The target is a phage integrase from Methanococcales, or possibly a single domain of it. Its binding site combines helical surface with neighboring loops, and the binder is a 74-residue minibinder.

Target sequence: MTRHYCKDWLTKDELKLFIDTVDSKEHKLFFKMLYGMALRVSELLTIEVKNINLNEGVCKLLDTKTENFQICVIPEWLNEDIFGHIVDNNLKDDDRLFKFKNRTYAWELVKKYTKDAKIHKEFSTHTFRRSRALHLLNDGVPLEKVSKYLRHKSINTTMHYLKITVDDIKKELVKIGDWYDL

Starting binder sequence: ETQFEQYMDWTYKQLEKFFKDSPEMQKLIENARNTDNAKEMIKYLEKLEKMLKSGARIKRLIRLFIKYIRKMAK

On the target, the site comprises V49, K50 and the loop from I52 to N55, the helical residues E76, N79, E80, F83, G84, I86, V87 and D88, and the loop residues N90, K92 and D93. The starting binder meets it with Q3, Q6, Y7 and W10 from helix 1 and R60, L61, L64, K67, Y68 and K71 from helix 4.

All structures and effects on binding here are computational predictions, with nothing measured. Each round makes one mutation in the parent sequence, meaning the best design so far.

## Round 1: K71Q

Q: If the parent sequence acquires K71Q in helix 4, which way is binding predicted to move?

A: Upward, most likely. Binder K71 hydrogen-bonds to the backbone of target V87, and both touches and hydrogen-bonds to target N90. Glutamine gives up the bond to N90 but keeps the other interactions and also rests against V87. A shorter, neutral side chain may fit this edge of the site more snugly while still donating to the backbone. K71Q is carried forward.

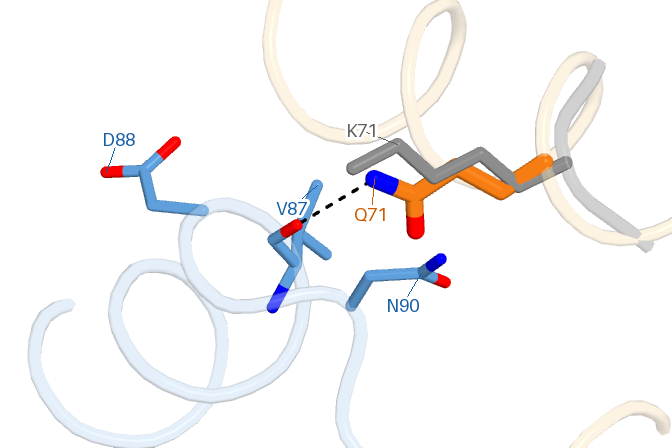
K71Q beside target V87, D88 and N90, with the old side chain in gray, the new one in orange and target residues in blue. In every panel, a dashed line is a polar contact in that particular model; some don't hold up in repeat predictions, and the text doesn't count them.

## Round 2: R60A

Q: A quick check on R60A in helix 4: predicted gain, loss or wash?

A: A large predicted loss. Binder R60 forms salt bridges with target E80 and D81 in the starting design, but in the current parent it only grazes E80. Alanine makes no lasting contact. So small a change in contacts does not explain the size of the drop, though a positive charge near these acidic residues may help even without close pairing. R60 stays.

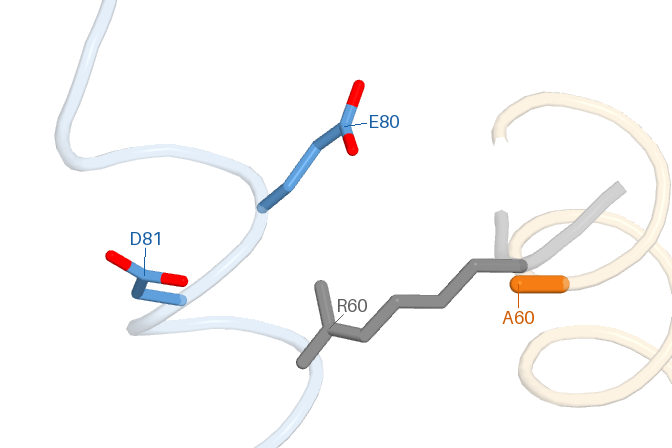
R60A with target E80 and D81.

## Round 3: Y68F

Q: Following Y68F in helix 4, how does the binder compare with the parent sequence?

A: It is predicted to bind worse. Either ring lies against target F83 and V87, so removing the hydroxyl leaves the local partners unchanged. Elsewhere, binder R57 comes into contact with target E80, and binder Y7 loses its hydrogen bond to the backbone of target V49. These shifts suggest a subtle change in seating, but they do not establish a cause. Y68 stays.

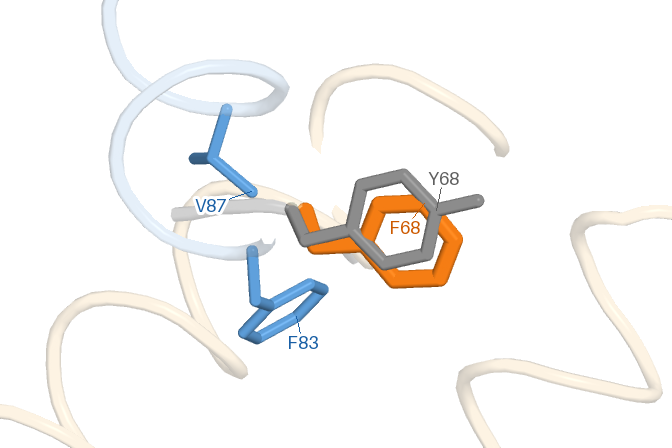
Y68F next to target F83 and V87.

## Round 4: L64F

Q: Is the modelled effect of L64F, in helix 4, on affinity enhancing, neutral or detrimental?

A: Detrimental. Binder L64 sits against target F83, G84 and V87, as does phenylalanine. Because glycine has no side chain, a partner can approach the target helix closely here, and leucine may suit that spot better than a bulky, rigid ring. The variant gains a salt bridge from binder K17 to target E76 and contact between binder F65 and target F83, a reminder that added contacts need not make a better design. L64 stays.

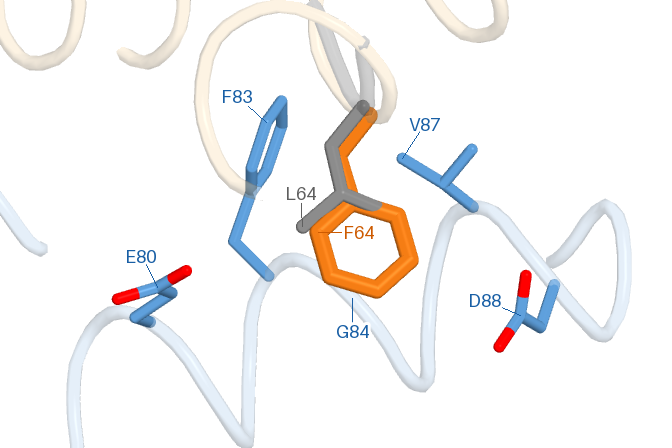
L64F among target E80, F83, G84, V87 and D88.

## Round 5: Y7F

Q: Suppose the parent sequence takes on Y7F in helix 1. In which direction is binding expected to go?

A: Most likely upward. Binder Y7 nestles among target V49, L54, F83 and I86, with a hydrogen bond to the V49 backbone. Phenylalanine loses that bond and keeps all the nonpolar partners, while binder Q71 stops resting against target V87. Burying a hydroxyl means stripping it of water, and in this hydrophobic patch the bond may not repay that cost. Y7F is carried forward, making the parent sequence Y7F/K71Q.

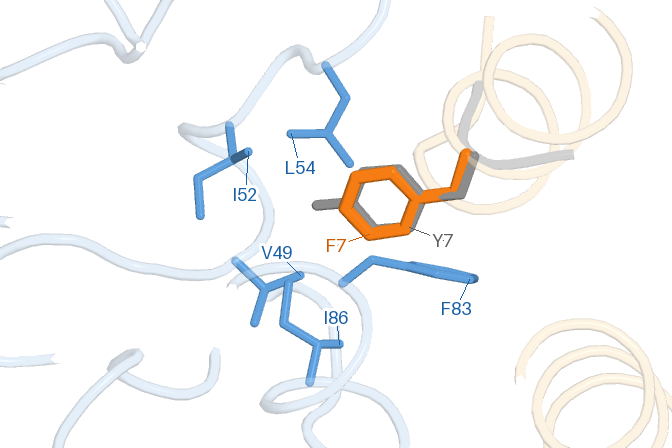
Y7F among target V49, I52, L54, F83 and I86.

## Round 6: W10M

Q: Is W10M in helix 1 a gain, a loss or a wash?

A: A large computed loss. The indole of binder W10 spans target L54, N55, N79, E80 and F83. Methionine no longer reaches N79 or E80, although its backbone hydrogen-bonds to N55. Nearby contacts rearrange: binder K13 gains hydrogen bonds to target N55, binder D9 trades its bond there for simple contact, and the backbone of binder Q6 loses its own. Binder Q3 also stops packing against target V49. A thin, flexible chain probably cannot replace so broad a ring. W10 stays.

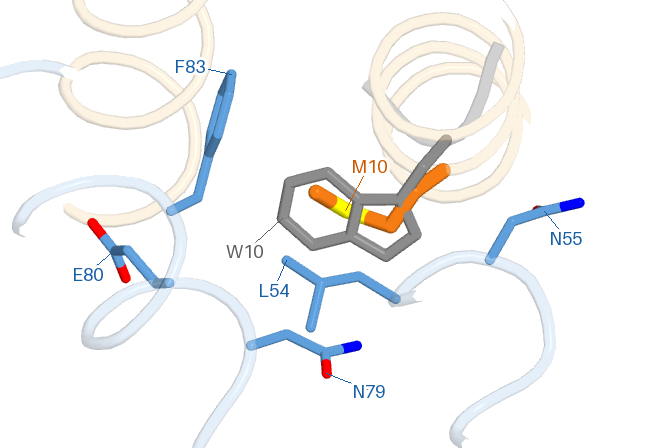
W10M with target L54, N55, N79, E80 and F83.

## Round 7: Q3V

Q: With Q3V near the start of helix 1, how does binding compare with that of the parent sequence?

A: It is predicted to be far weaker. Binder Q3 hydrogen-bonds to the backbone of target V49 and I52 and touches V49, K50 and D93. Valine's side chain cannot form those bonds, and the binder moves to a different pose. V3 now meets target F83 and I86, and binder F4, F7 and W10 pick up target F83, E80 and E76, respectively. Binder Q6 loses its bonds to target I52 and N55. The Q3 amide therefore seems to hold helix 1 in register, and it stays.

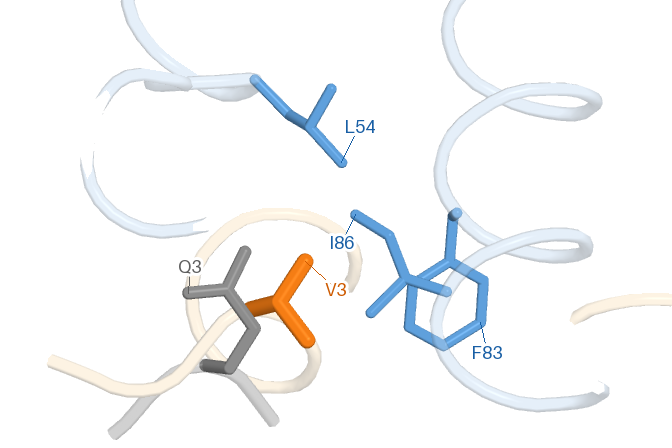
Q3V with target L54, F83 and I86, the old binder laid onto the new pose.

## Round 8: K13R

Q: How should the predicted effect of K13R, in helix 1, be classified: enhancing, neutral or detrimental?

A: Neutral. Binder K13 only brushes target N55, whereas arginine settles against it. Binder Q71 regains its packing against target V87, while the backbone of binder Q6 loses its bond to target N55. The charge is conserved at a peripheral position, and these small changes may offset each other. The parent sequence keeps K13.

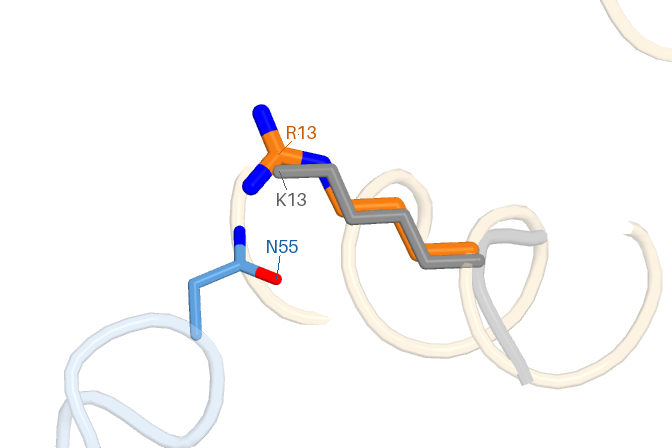
K13R beside target N55.

## Round 9: L61Y

Q: Were the parent sequence to acquire L61Y in helix 4, where would predicted binding move?

A: Sharply downward, most likely. Binder L61 rests against target F83. The variant cannot be placed reliably on the target, so its contacts are unknown. One plausible reading is that tyrosine, longer and polar at its tip, does not fit among the side chains gathered around F83. L61 stays.

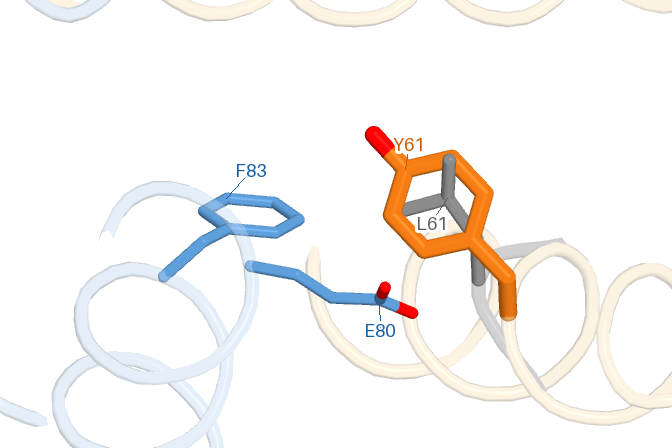
L61Y with target E80 and F83, the variant laid onto the parent's pose.

## Round 10: Q71Y

Q: A quick check on Q71Y in helix 4: gain, loss or wash?

A: A predicted loss. Binder Q71 hydrogen-bonds to the backbone of target V87 and touches target N90. Tyrosine reaches farther along the target loop, bonding to the N90 backbone and lying against N90 and K92. Both lysine and glutamine make the V87 bond that tyrosine lacks, which suggests that it is worth more than the new loop contacts. Q71 stays.

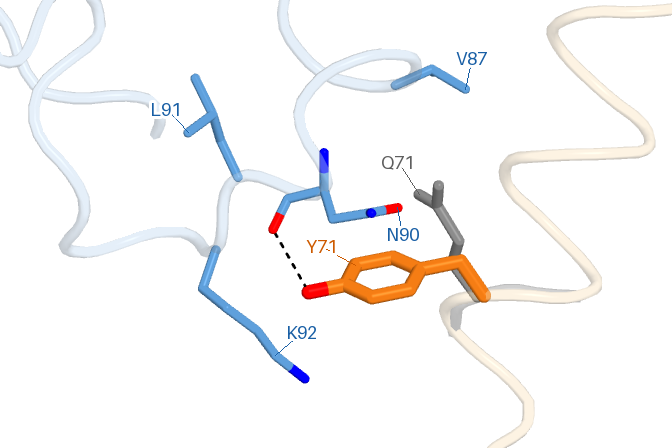
Q71Y near target V87, N90, L91 and K92.

## Round 11: F7D

Q: After F7D in helix 1, how does the binder compare with its parent?

A: It is expected to bind far worse. Binder F7 occupies the patch formed by target V49, L54, F83 and I86. With aspartate, no trustworthy arrangement of the complex emerges. The likely reason follows the tyrosine comparison: this patch prefers a nonpolar partner, and aspartate both removes the ring and brings a charge that is costly to bury. F7 stays.

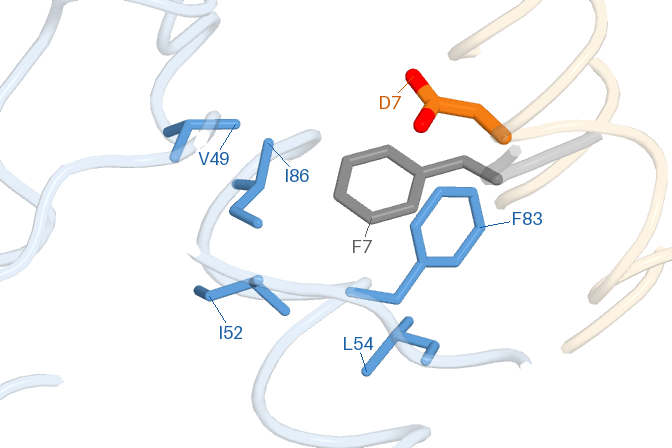
F7D with target V49, I52, L54, F83 and I86, the variant laid onto the parent's pose.

## Round 12: Y68Q

Q: Is Y68Q in helix 4 enhancing, neutral or detrimental for computed affinity?

A: Strongly detrimental. Glutamine touches target F83 and V87 just as tyrosine does, so the identity of the partners does not account for the result. A flexible polar chain probably covers these hydrophobic residues less well than a ring. Since phenylalanine brings a smaller setback against its own parent, both the ring and the hydroxyl appear to contribute. Y68 stays.

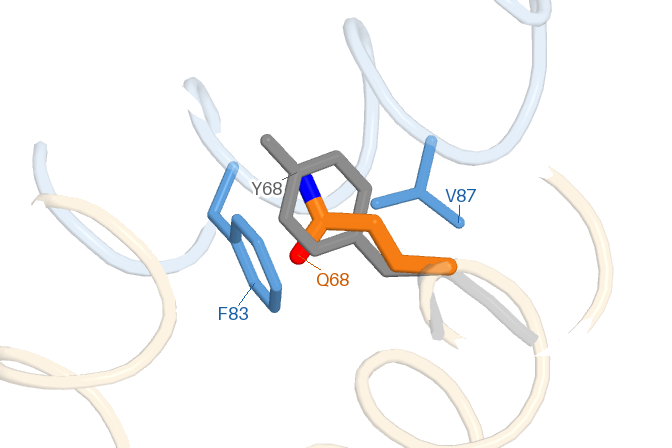
Y68Q next to target F83 and V87.

## Round 13: F65L

Q: If F65L enters helix 4 of the parent sequence, which way does modelled binding move?

A: Probably nowhere. Phenylalanine and leucine each make only glancing contact with target F83, and binder F7 adds a contact with target I52 without evident benefit. Binder position 65 seems marginal enough to accept either hydrophobic residue. The parent sequence keeps F65.

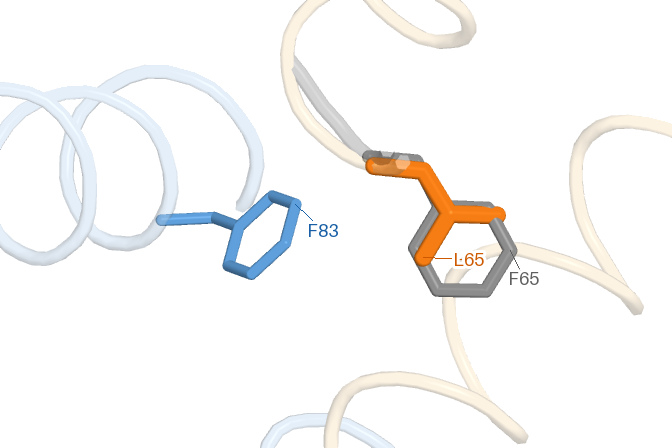
F65L beside target F83.

## Round 14: W10F

Q: Gain, loss or wash for W10F in helix 1?

A: A predicted loss. Phenylalanine keeps tryptophan's contacts with target L54, N55 and N79 but misses E80 and F83. Binder D9 and the backbone of binder Q6 lose their hydrogen bonds to target N55, while binder F65 closes in on target F83. The penalty is milder than with methionine, suggesting that a smaller ring does part of the indole's job. W10 stays.

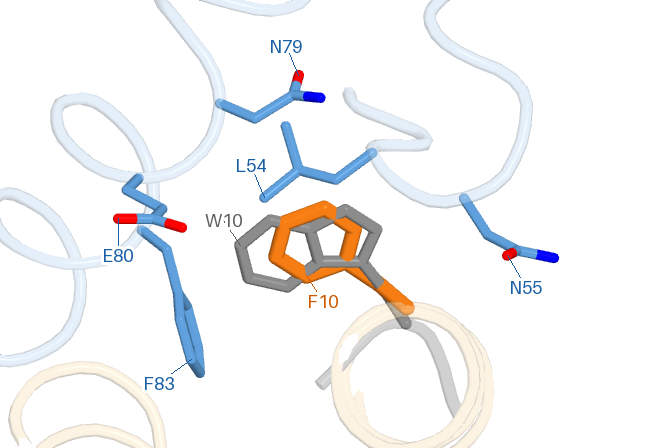
W10F with target L54, N55, N79, E80 and F83.

## Round 15: R57K

Q: Following R57K in helix 4, how does the binder compare with the parent sequence?

A: It is predicted to bind comparably. Binder R57 forms a salt bridge with target E80, which lysine only skims. Exposed salt bridges often contribute little because water competes for both partners, and keeping the positive charge may be enough here. R57 stays.

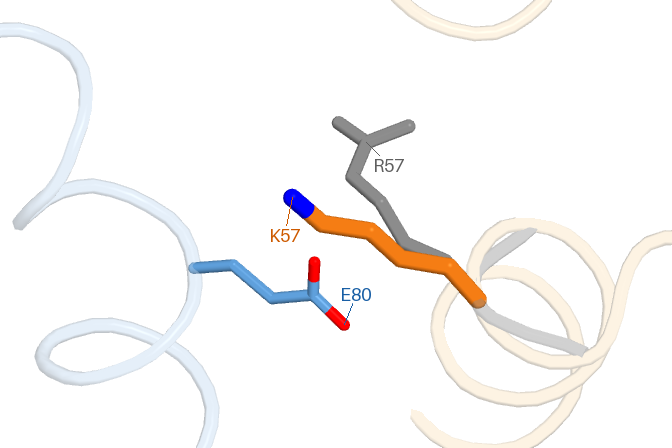
R57K beside target E80.

## The resulting design

The best design overall is Y7F/K71Q. It is predicted to bind far better than the starting binder, and its interface is modelled with confidence.

Final binder sequence: ETQFEQFMDWTYKQLEKFFKDSPEMQKLIENARNTDNAKEMIKYLEKLEKMLKSGARIKRLIRLFIKYIRQMAK

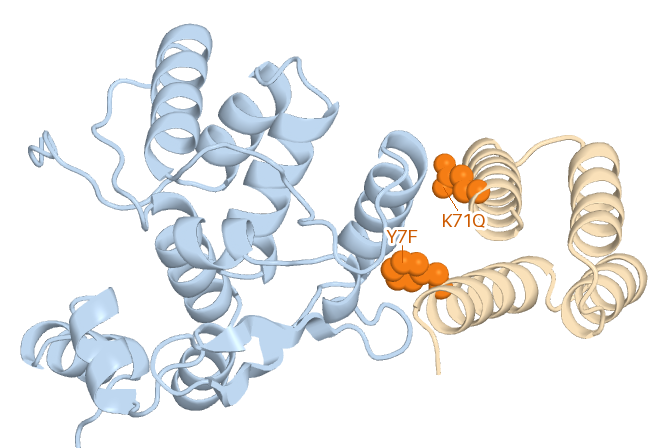
The whole final complex, with the target in pale blue, the binder in pale orange and the side chains changed by Y7F/K71Q as orange spheres.

## What this target wants

The predictions favor a closely fitted hydrophobic core around target F83. On binder helix 1, that means phenylalanine at position 7 and the broad ring of tryptophan at 10. On helix 4, it means leucines at 61 and 64 and tyrosine at 68.

Around this core, they favor glutamines that hydrogen-bond to the target backbone: binder Q3 to target V49 and I52, and binder Q71 to target V87. Arginine is preferred to alanine at binder position 60, near target E80. Binder Q6 and D9 also bond to the target loop at N55, and binder K67 pairs with target D88, although no round tests these positions. Conservative swaps at binder positions 13, 57 and 65 make little predicted difference.

The predictions argue against a hydroxyl or especially an acidic group at binder position 7, smaller side chains at 10 or 68, and aromatic bulk at 61, 64 or 71. They also argue against giving up the amide at 3 or the arginine at 60.